# Varying a minibinder against a Nocardioidaceae chitinase

The target is a chitinase from Nocardioidaceae, or possibly one domain of it.

Target sequence: MIKFNKIAAAAAFVAAATVTGPALASQDIPWTWNSGDHDAQANFKAYGEVYHGKGYEPDSYVDWTGPSGSGRWNLGKSGNLQSLNFSWAEGKTVSLNVCQQHNLYPDDCSGKKYGVS

Starting binder: NPSPDDIQIAIARDFTRDFKDNLDDGHMVAVAKIVLASLQKMLKRKEAEGSDKVPEIAKLIDQLQKGLAAAQ

Co-folded model of the target and the binder:
């Protein structure tokens, strides 16, 4: 009944399977101000696929892009830490652009900053 | 209607444009290496599928390779 020795097959299987694939890379976006005026700041943490943001002036926002799409995340002026959570695969390019909207003037923005989830 | 691949191509397009003006930024170089590897894997799959996205993906790969060579 039990006559097959699985040890040799398991050893070959383990040696072939576990560590030779390419590593998935990730890259956070560090805390970024919208400008030297410091109206808003945001980051992205690859662990947990989460954007964080703080707005200090009215109409502060983050334009974000990731594997599921893009959107505008309004921060407002509370100064409180806020989070926008996603569930994204690792190794996908993401971005943020943290801004403050001004009436009659161009928005005051960081420009796109890039990371990898 | 954009697929996850379409979204990644669009982000890579924007990144590749911005990378050309930021070749001395070590963070941008690190991201560029990852984006390049991701596009190379996508290209193999899109070629097997006969996708009409192959020419753009190949162009972005070429631009990233040239940018990385100029940065290094």
């Amino acid at each position: 009944m039990i006559k097959f020795n699985k040890i040799a097959a398991a050893a070959a299987f383990v040696a072939a399977a576990t560590v030779t694939g390419p590593a998935l890379a990730s890259q956070d976006i560090p805390w970024t101000w919208n400008s030297g005026d410091h109206d808003a700041q945001a980051n992205f943490k690859a662990y947990g696929e989460v954007y964080h943001g703080k707005g200090y002036e009215p109409d502060s926002y983050v334009d974000w892009t990731g594997p599921s799409g893009s959107g505008r995340w309004n921060l407002g002026k509370s100064g409180n830490l806020q989070s926008l959570n996603f569930s994204w695969a690792e190794g996908k390019t993401v971005s943020l652009n943290v801004c403050q909207q001004h009436n009659l003037y161009p928005d005051d923005c960081s420009g796109k900053k890039y990371g990898v989830s | 209607n954009p697929s996850p691949d379409d979204i990644q191509i669009a982000i890579a397009r924007d990144f590749t444009r911005d990378f050309k003006d930021n070749l001395d930024d070590g963070h941008m170089v690190a991201v560029a290496k990852i984006v390049l590897a991701s596009l190379q894997k996508m290209l193999k799959r899109k070629e097997a599928e006969g996708s009409d996205k192959v020419p753009e993906i190949a162009k972005l790969i070429d631009q990233l390779q040239k940018g990385l060579a100029a940065a290094q």

All structures and outcomes here come from computation, not from experiment.

## Step 1: S38D

Is the S38D variant predicted to bind worse than its parent, the best design so far? No, better. In the binder's second helix, S38 only grazes target G91, whereas aspartate forms a salt bridge with target K92, which probably explains the gain. Elsewhere, binder I7 picks up target G69 and binder I11 loses touch with target Y114. This variant becomes the parent.

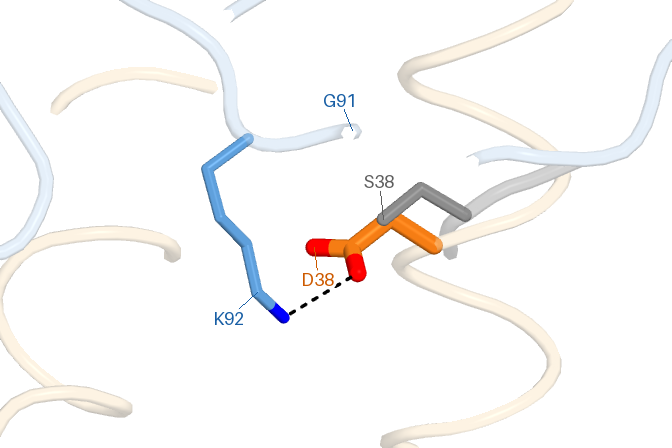
S38D beside target G91 and K92, with the old side chain in gray, the new one in orange and target residues in blue. Only one of the repeated predictions is pictured each time, with dashes for its possible hydrogen bonds; the text counts only contacts that most of the models share.

## Step 2: Q8N, M28D and A30R

Are Q8N, M28D and A30R tolerated together without loss of predicted affinity? No, much is lost, and no reliable bound arrangement emerges. In the parent's first helix, Q8 rests on target K92 and hydrogen bonds to the backbone of target T93. In the second, M28 lies against target Y114 and A30 brushes target Q27. A shorter amide might fall short, and a charge might sit poorly against the ring, but neither effect is isolated. The parent stays.

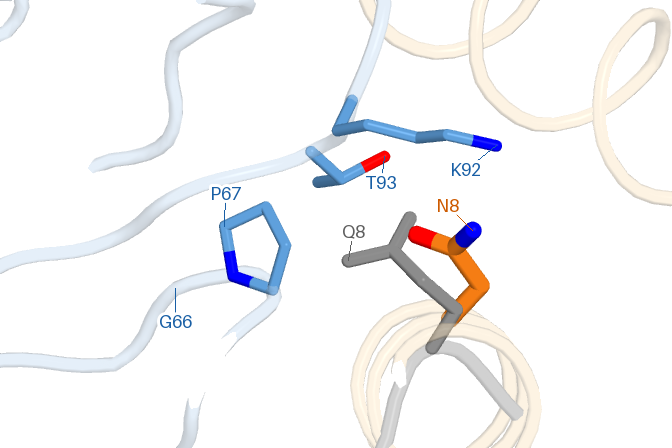
Q8N near target G66, P67, K92 and T93, with the variant laid onto the earlier design's pose.

## Step 3: D38R

Hypothetically, would D38R make the modelled binding worse or better? Far worse. Arginine hydrogen bonds to the backbone of target G91, but the salt bridge to target K92 disappears, as does binder I7's contact with target G69. Swapping an attractive charge for a repulsive one beside the lysine is the likely cause. D38 is kept.

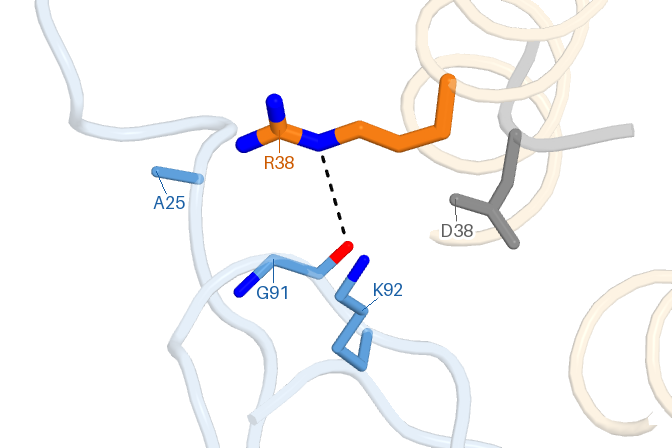
D38R with target A25, G91 and K92.

## Step 4: D14M

Is the D14M variant predicted to be the better binder? No, it is worse. D14, in the first helix, forms a salt bridge with target K112, and its backbone hydrogen bonds to target Y114. Methionine keeps the backbone bond and leans against the lysine, but nonpolar contact apparently cannot make up for the charge pair. D14 remains.

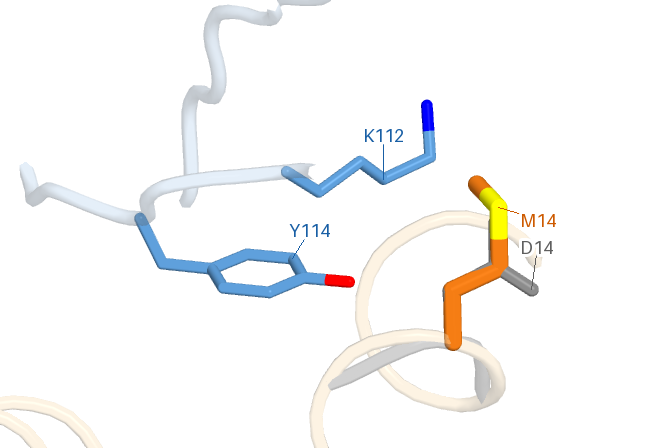
D14M with target K112 and Y114, the old binder laid onto the new pose.

## Step 5: I11L, K20L and A37E

Is the variant with I11L, K20L and A37E expected to bind worse than the parent? No, better. Leucine 11, in the first helix, keeps isoleucine's contacts with target T65 and T93 but leaves G66. Binder Q8 now packs against target T93, while binder I7 comes away from the target's P67–G69 stretch. Positions 20 and 37 have no lasting target contact before or after. Leucine may fit the strand surface better, though the credit cannot be divided. All three replacements carry forward.

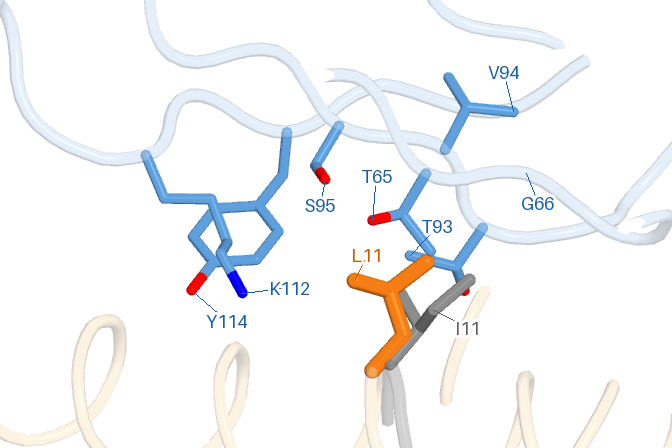
I11L among target T65, G66, T93, V94, S95, K112 and Y114.

## Step 6: L11E

Is L11E tolerated without loss of computed affinity? No, it drops sharply, and the binder has no dependable placement. L11 covers target T65 and T93, whose methyl groups offer a nonpolar surface. Glutamate would probably have to shed water there without a compensating charge partner. Leucine stays.

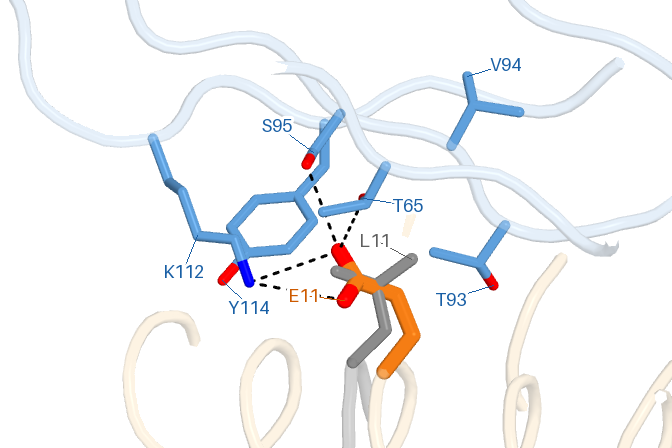
L11E with target T65, T93, V94, S95, K112 and Y114.

## Step 7: D14T, D18T and D38N

Would D14T, D18T and D38N together make predicted binding worse or better? Much worse, with no trustworthy pose to inspect. In the parent, D14 and D38 pair with target K112 and K92 respectively, while D18, in the first helix, packs against and hydrogen bonds to target Y114. Neutral side chains cannot form those salt bridges, a plausible explanation, although each replacement's share is unknown. All three aspartates are retained.

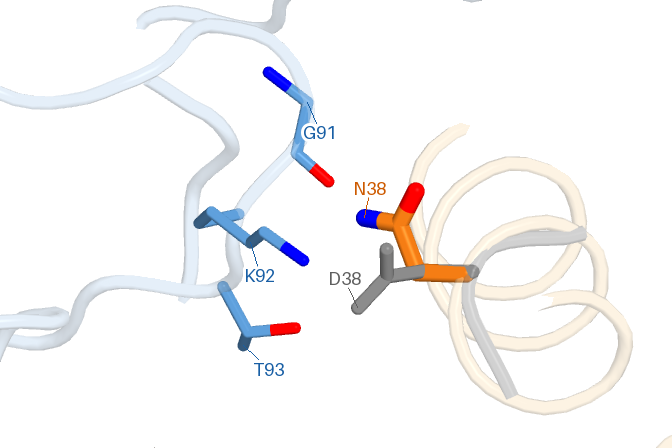
D38N near target G91, K92 and T93, with the variant laid onto the earlier design's pose.

## Step 8: F15L, A30P and K33R

Is the variant with F15L, A30P and K33R predicted to be the better binder? No, it is far worse. Leucine 15, in the first helix, still packs against target Y114 as phenylalanine does, and adds a backbone hydrogen bond to it. Position 30 still only skims target Q27, and position 33 has no sustained contact either way. Binder I34 gains target Q27, but binder H27 loses its hydrogen bond to the backbone of target Y114. Proline may distort the second helix, or the aromatic ring at 15 may be missed. The parent is unchanged.

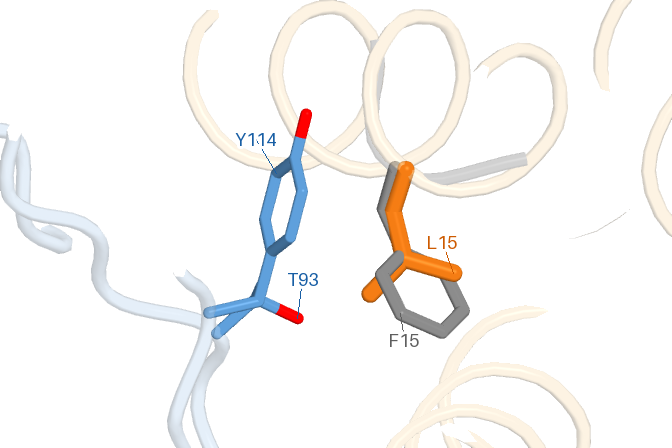
F15L with target T93 and Y114, the old binder laid onto the new pose.

## Step 9: H27V

Is the H27V variant worse at binding in the model? Yes, far worse. Binder H27, in the second helix, hydrogen bonds to the backbone of target Y114. Valine has no side-chain donor or acceptor and instead rests against target Q27. The size of the loss suggests that this bond is an important anchor. H27 stays.

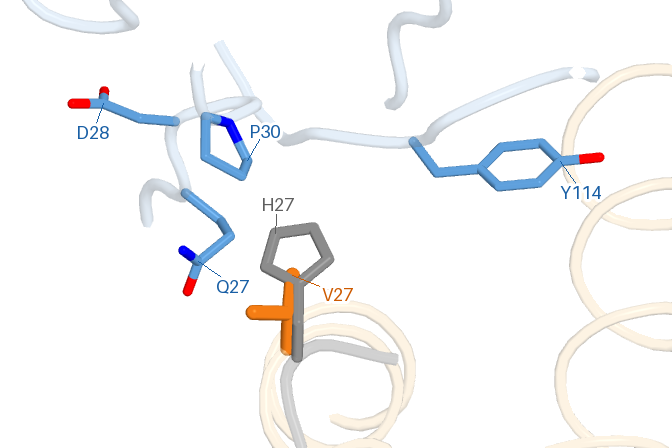
H27V with target Q27, D28, P30 and Y114.

## Step 10: L11F, D14E and K41Y

Are L11F, D14E and K41Y tolerated without loss of expected affinity? No, the loss is large and the pose becomes uncertain. Phenylalanine may be too bulky for L11's place over target T65 and T93. Glutamate preserves D14's charge, but its extra length could upset the pairing with target K112. K41, in the second helix, has no regular target contact to lose. No single cause can be assigned, and none of these replacements is kept.

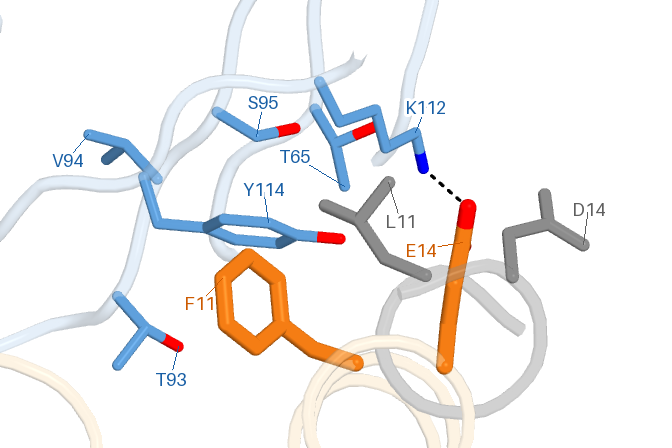
L11F and D14E with target T65, T93, V94, S95, K112 and Y114.

## Step 11: L11R, R17M and K33E

Hypothetically, would L11R, R17M and K33E worsen or improve computed binding? They worsen it. Arginine 11 still lies over target T65 and T93 and adds hydrogen bonds to the backbone of target G66 and G69. Binder I7 regains target P67, but binder Q8 loses both its packing and its hydrogen bond at target T93. Position 17 gives up a faint contact with target Y114, and position 33 still has no consistent partner. The new bonds may not repay what Q8 loses, though arginine is not tested alone. The parent stands.

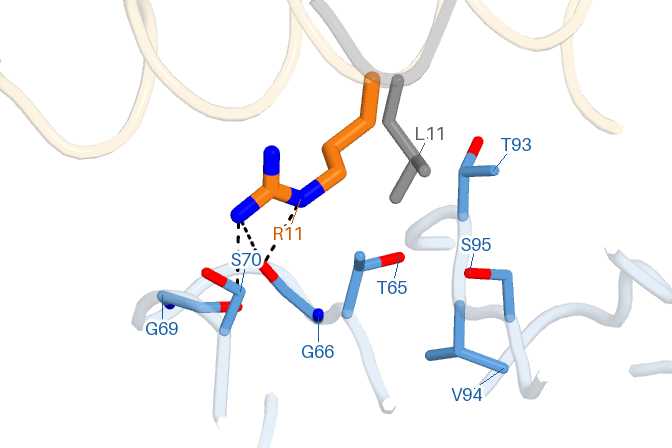
L11R with target T65, G66, G69, S70, T93, V94 and S95.

## Step 12: M28I

Is the M28I variant predicted to be the better binder? No, it is worse. Binder M28 reaches target Y114, while isoleucine makes no persistent target contact. Both are hydrophobic, so methionine's length and flexibility seem to be what matters. M28 is retained.

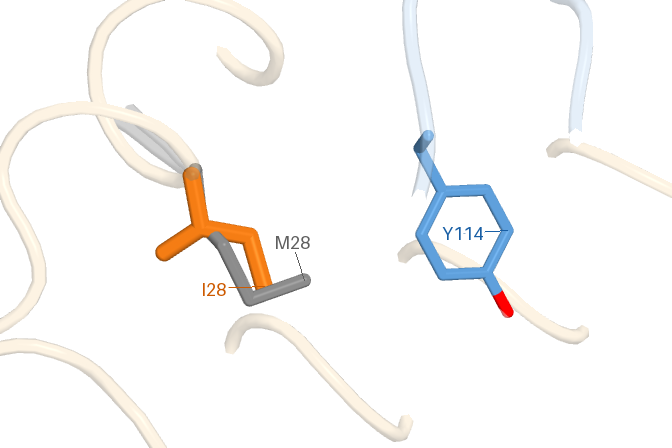
M28I beside target Y114.

## Step 13: D21K

Is the D21K variant expected to bind worse than the parent? No, better. Neither aspartate nor lysine at this first-helix position holds a contact with the target, so the contacts do not explain the gain. A change in the binder's charge balance or helix stability is possible. D21K joins the parent.

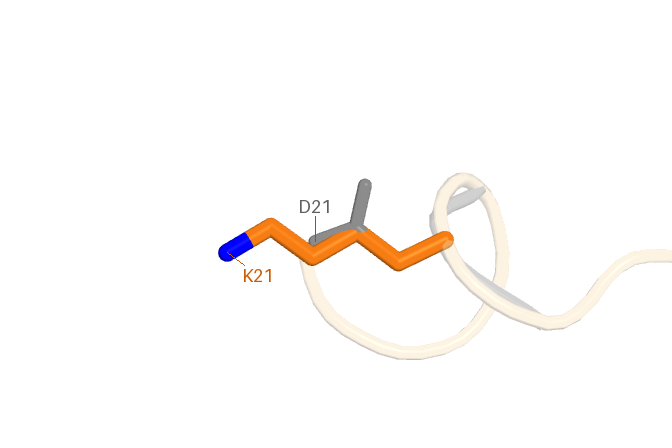
D21K, the old binder laid onto the new pose, with no target residue close enough to draw.

## Step 14: P4M

Is P4M tolerated without loss of predicted affinity? Yes, with affinity about unchanged. Near the start of the first helix, P4 just brushes target P67, whereas methionine settles against both P67 and K92. Extra packing at this edge apparently adds little, and the parent keeps P4.

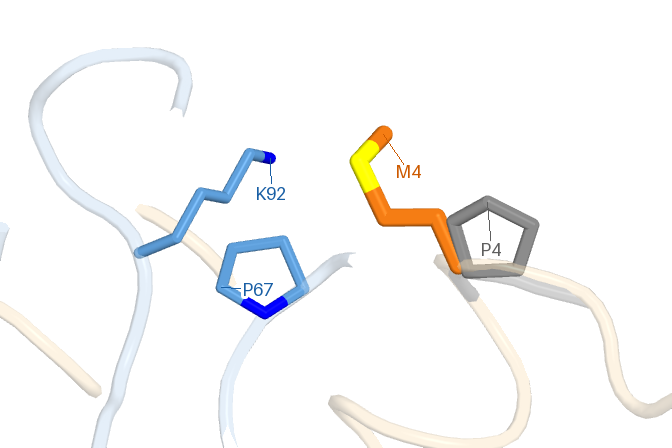
P4M with target P67 and K92, the old binder laid onto the new pose.

## Step 15: H27F

Would H27F make the modelled binding worse or better? Far worse. Like valine, phenylalanine packs against target Q27 but cannot hydrogen bond to the backbone of target Y114. Since keeping a ring does not help, histidine's polar nitrogens are probably the useful feature. H27 remains.

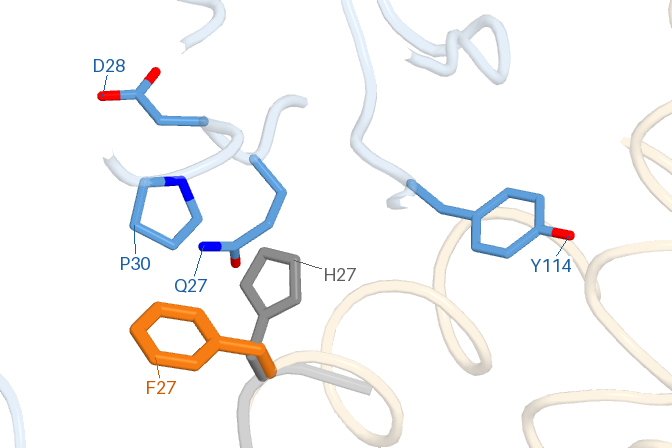
H27F with target Q27, D28, P30 and Y114.

## Step 16: E37M

Is the E37M variant predicted to be the better binder? No, the two are comparable. In the second helix, E37 grazes target A23, and methionine grazes target L24 instead. Neither engages the loop firmly, which may be why the chemistry matters little. E37 stays.

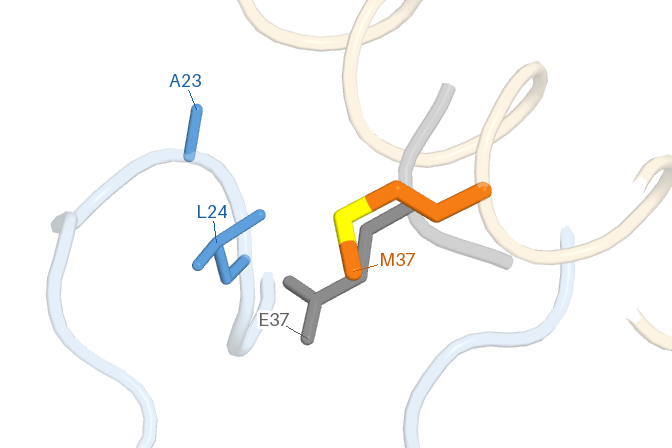
E37M beside target A23 and L24.

## What the predictions favor

The best design comes from step 13 and carries I11L, K20L, D21K, A37E and S38D. It has a confidently modelled interface and is predicted to bind far better than the starting binder.

Final binder: NPSPDDIQIALARDFTRDFLKNLDDGHMVAVAKIVLEDLQKMLKRKEAEGSDKVPEIAKLIDQLQKGLAAAQ

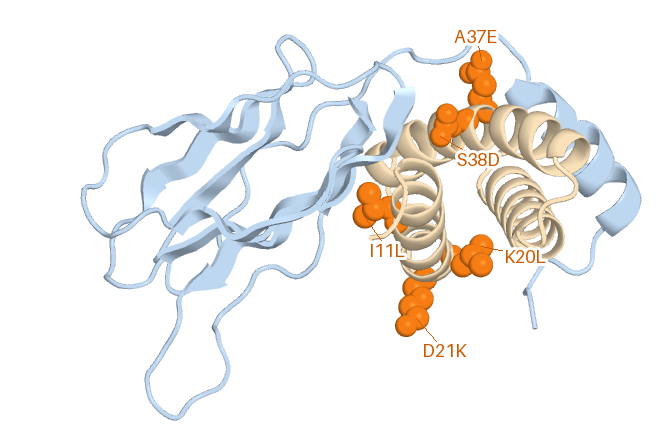
The final complex, with the target in pale blue, the binder in pale orange and side chains that differ from the start as orange spheres.

The predictions favor a binder that surrounds target Y114. Binder F15, D18, M28 and V31 pack against it, D18 and the backbone of D14 hydrogen bond to it, and H27 bonds to its backbone. Single replacements support a hydrogen-bonding side chain at 27 and a long nonpolar one at 28.

They also favor aspartates at binder positions 14 and 38, facing target K112 and K92, and a medium-sized aliphatic residue at 11, over target T65, T93 and V94. Binder Q8 and V35 add contacts with target T93, while A30, V31 and I34 meet target S26, Q27 and V116, though these roles are not tested singly.

The changes to avoid, by these predictions, are removing or reversing the charges facing the lysines, placing an acid at 11, making 27 nonpolar and shortening 28. Bulk or a positive charge at 11 and proline at 30 are suspect, but appear only in combinations. Methionine at the peripheral positions 4 and 37 makes little predicted difference.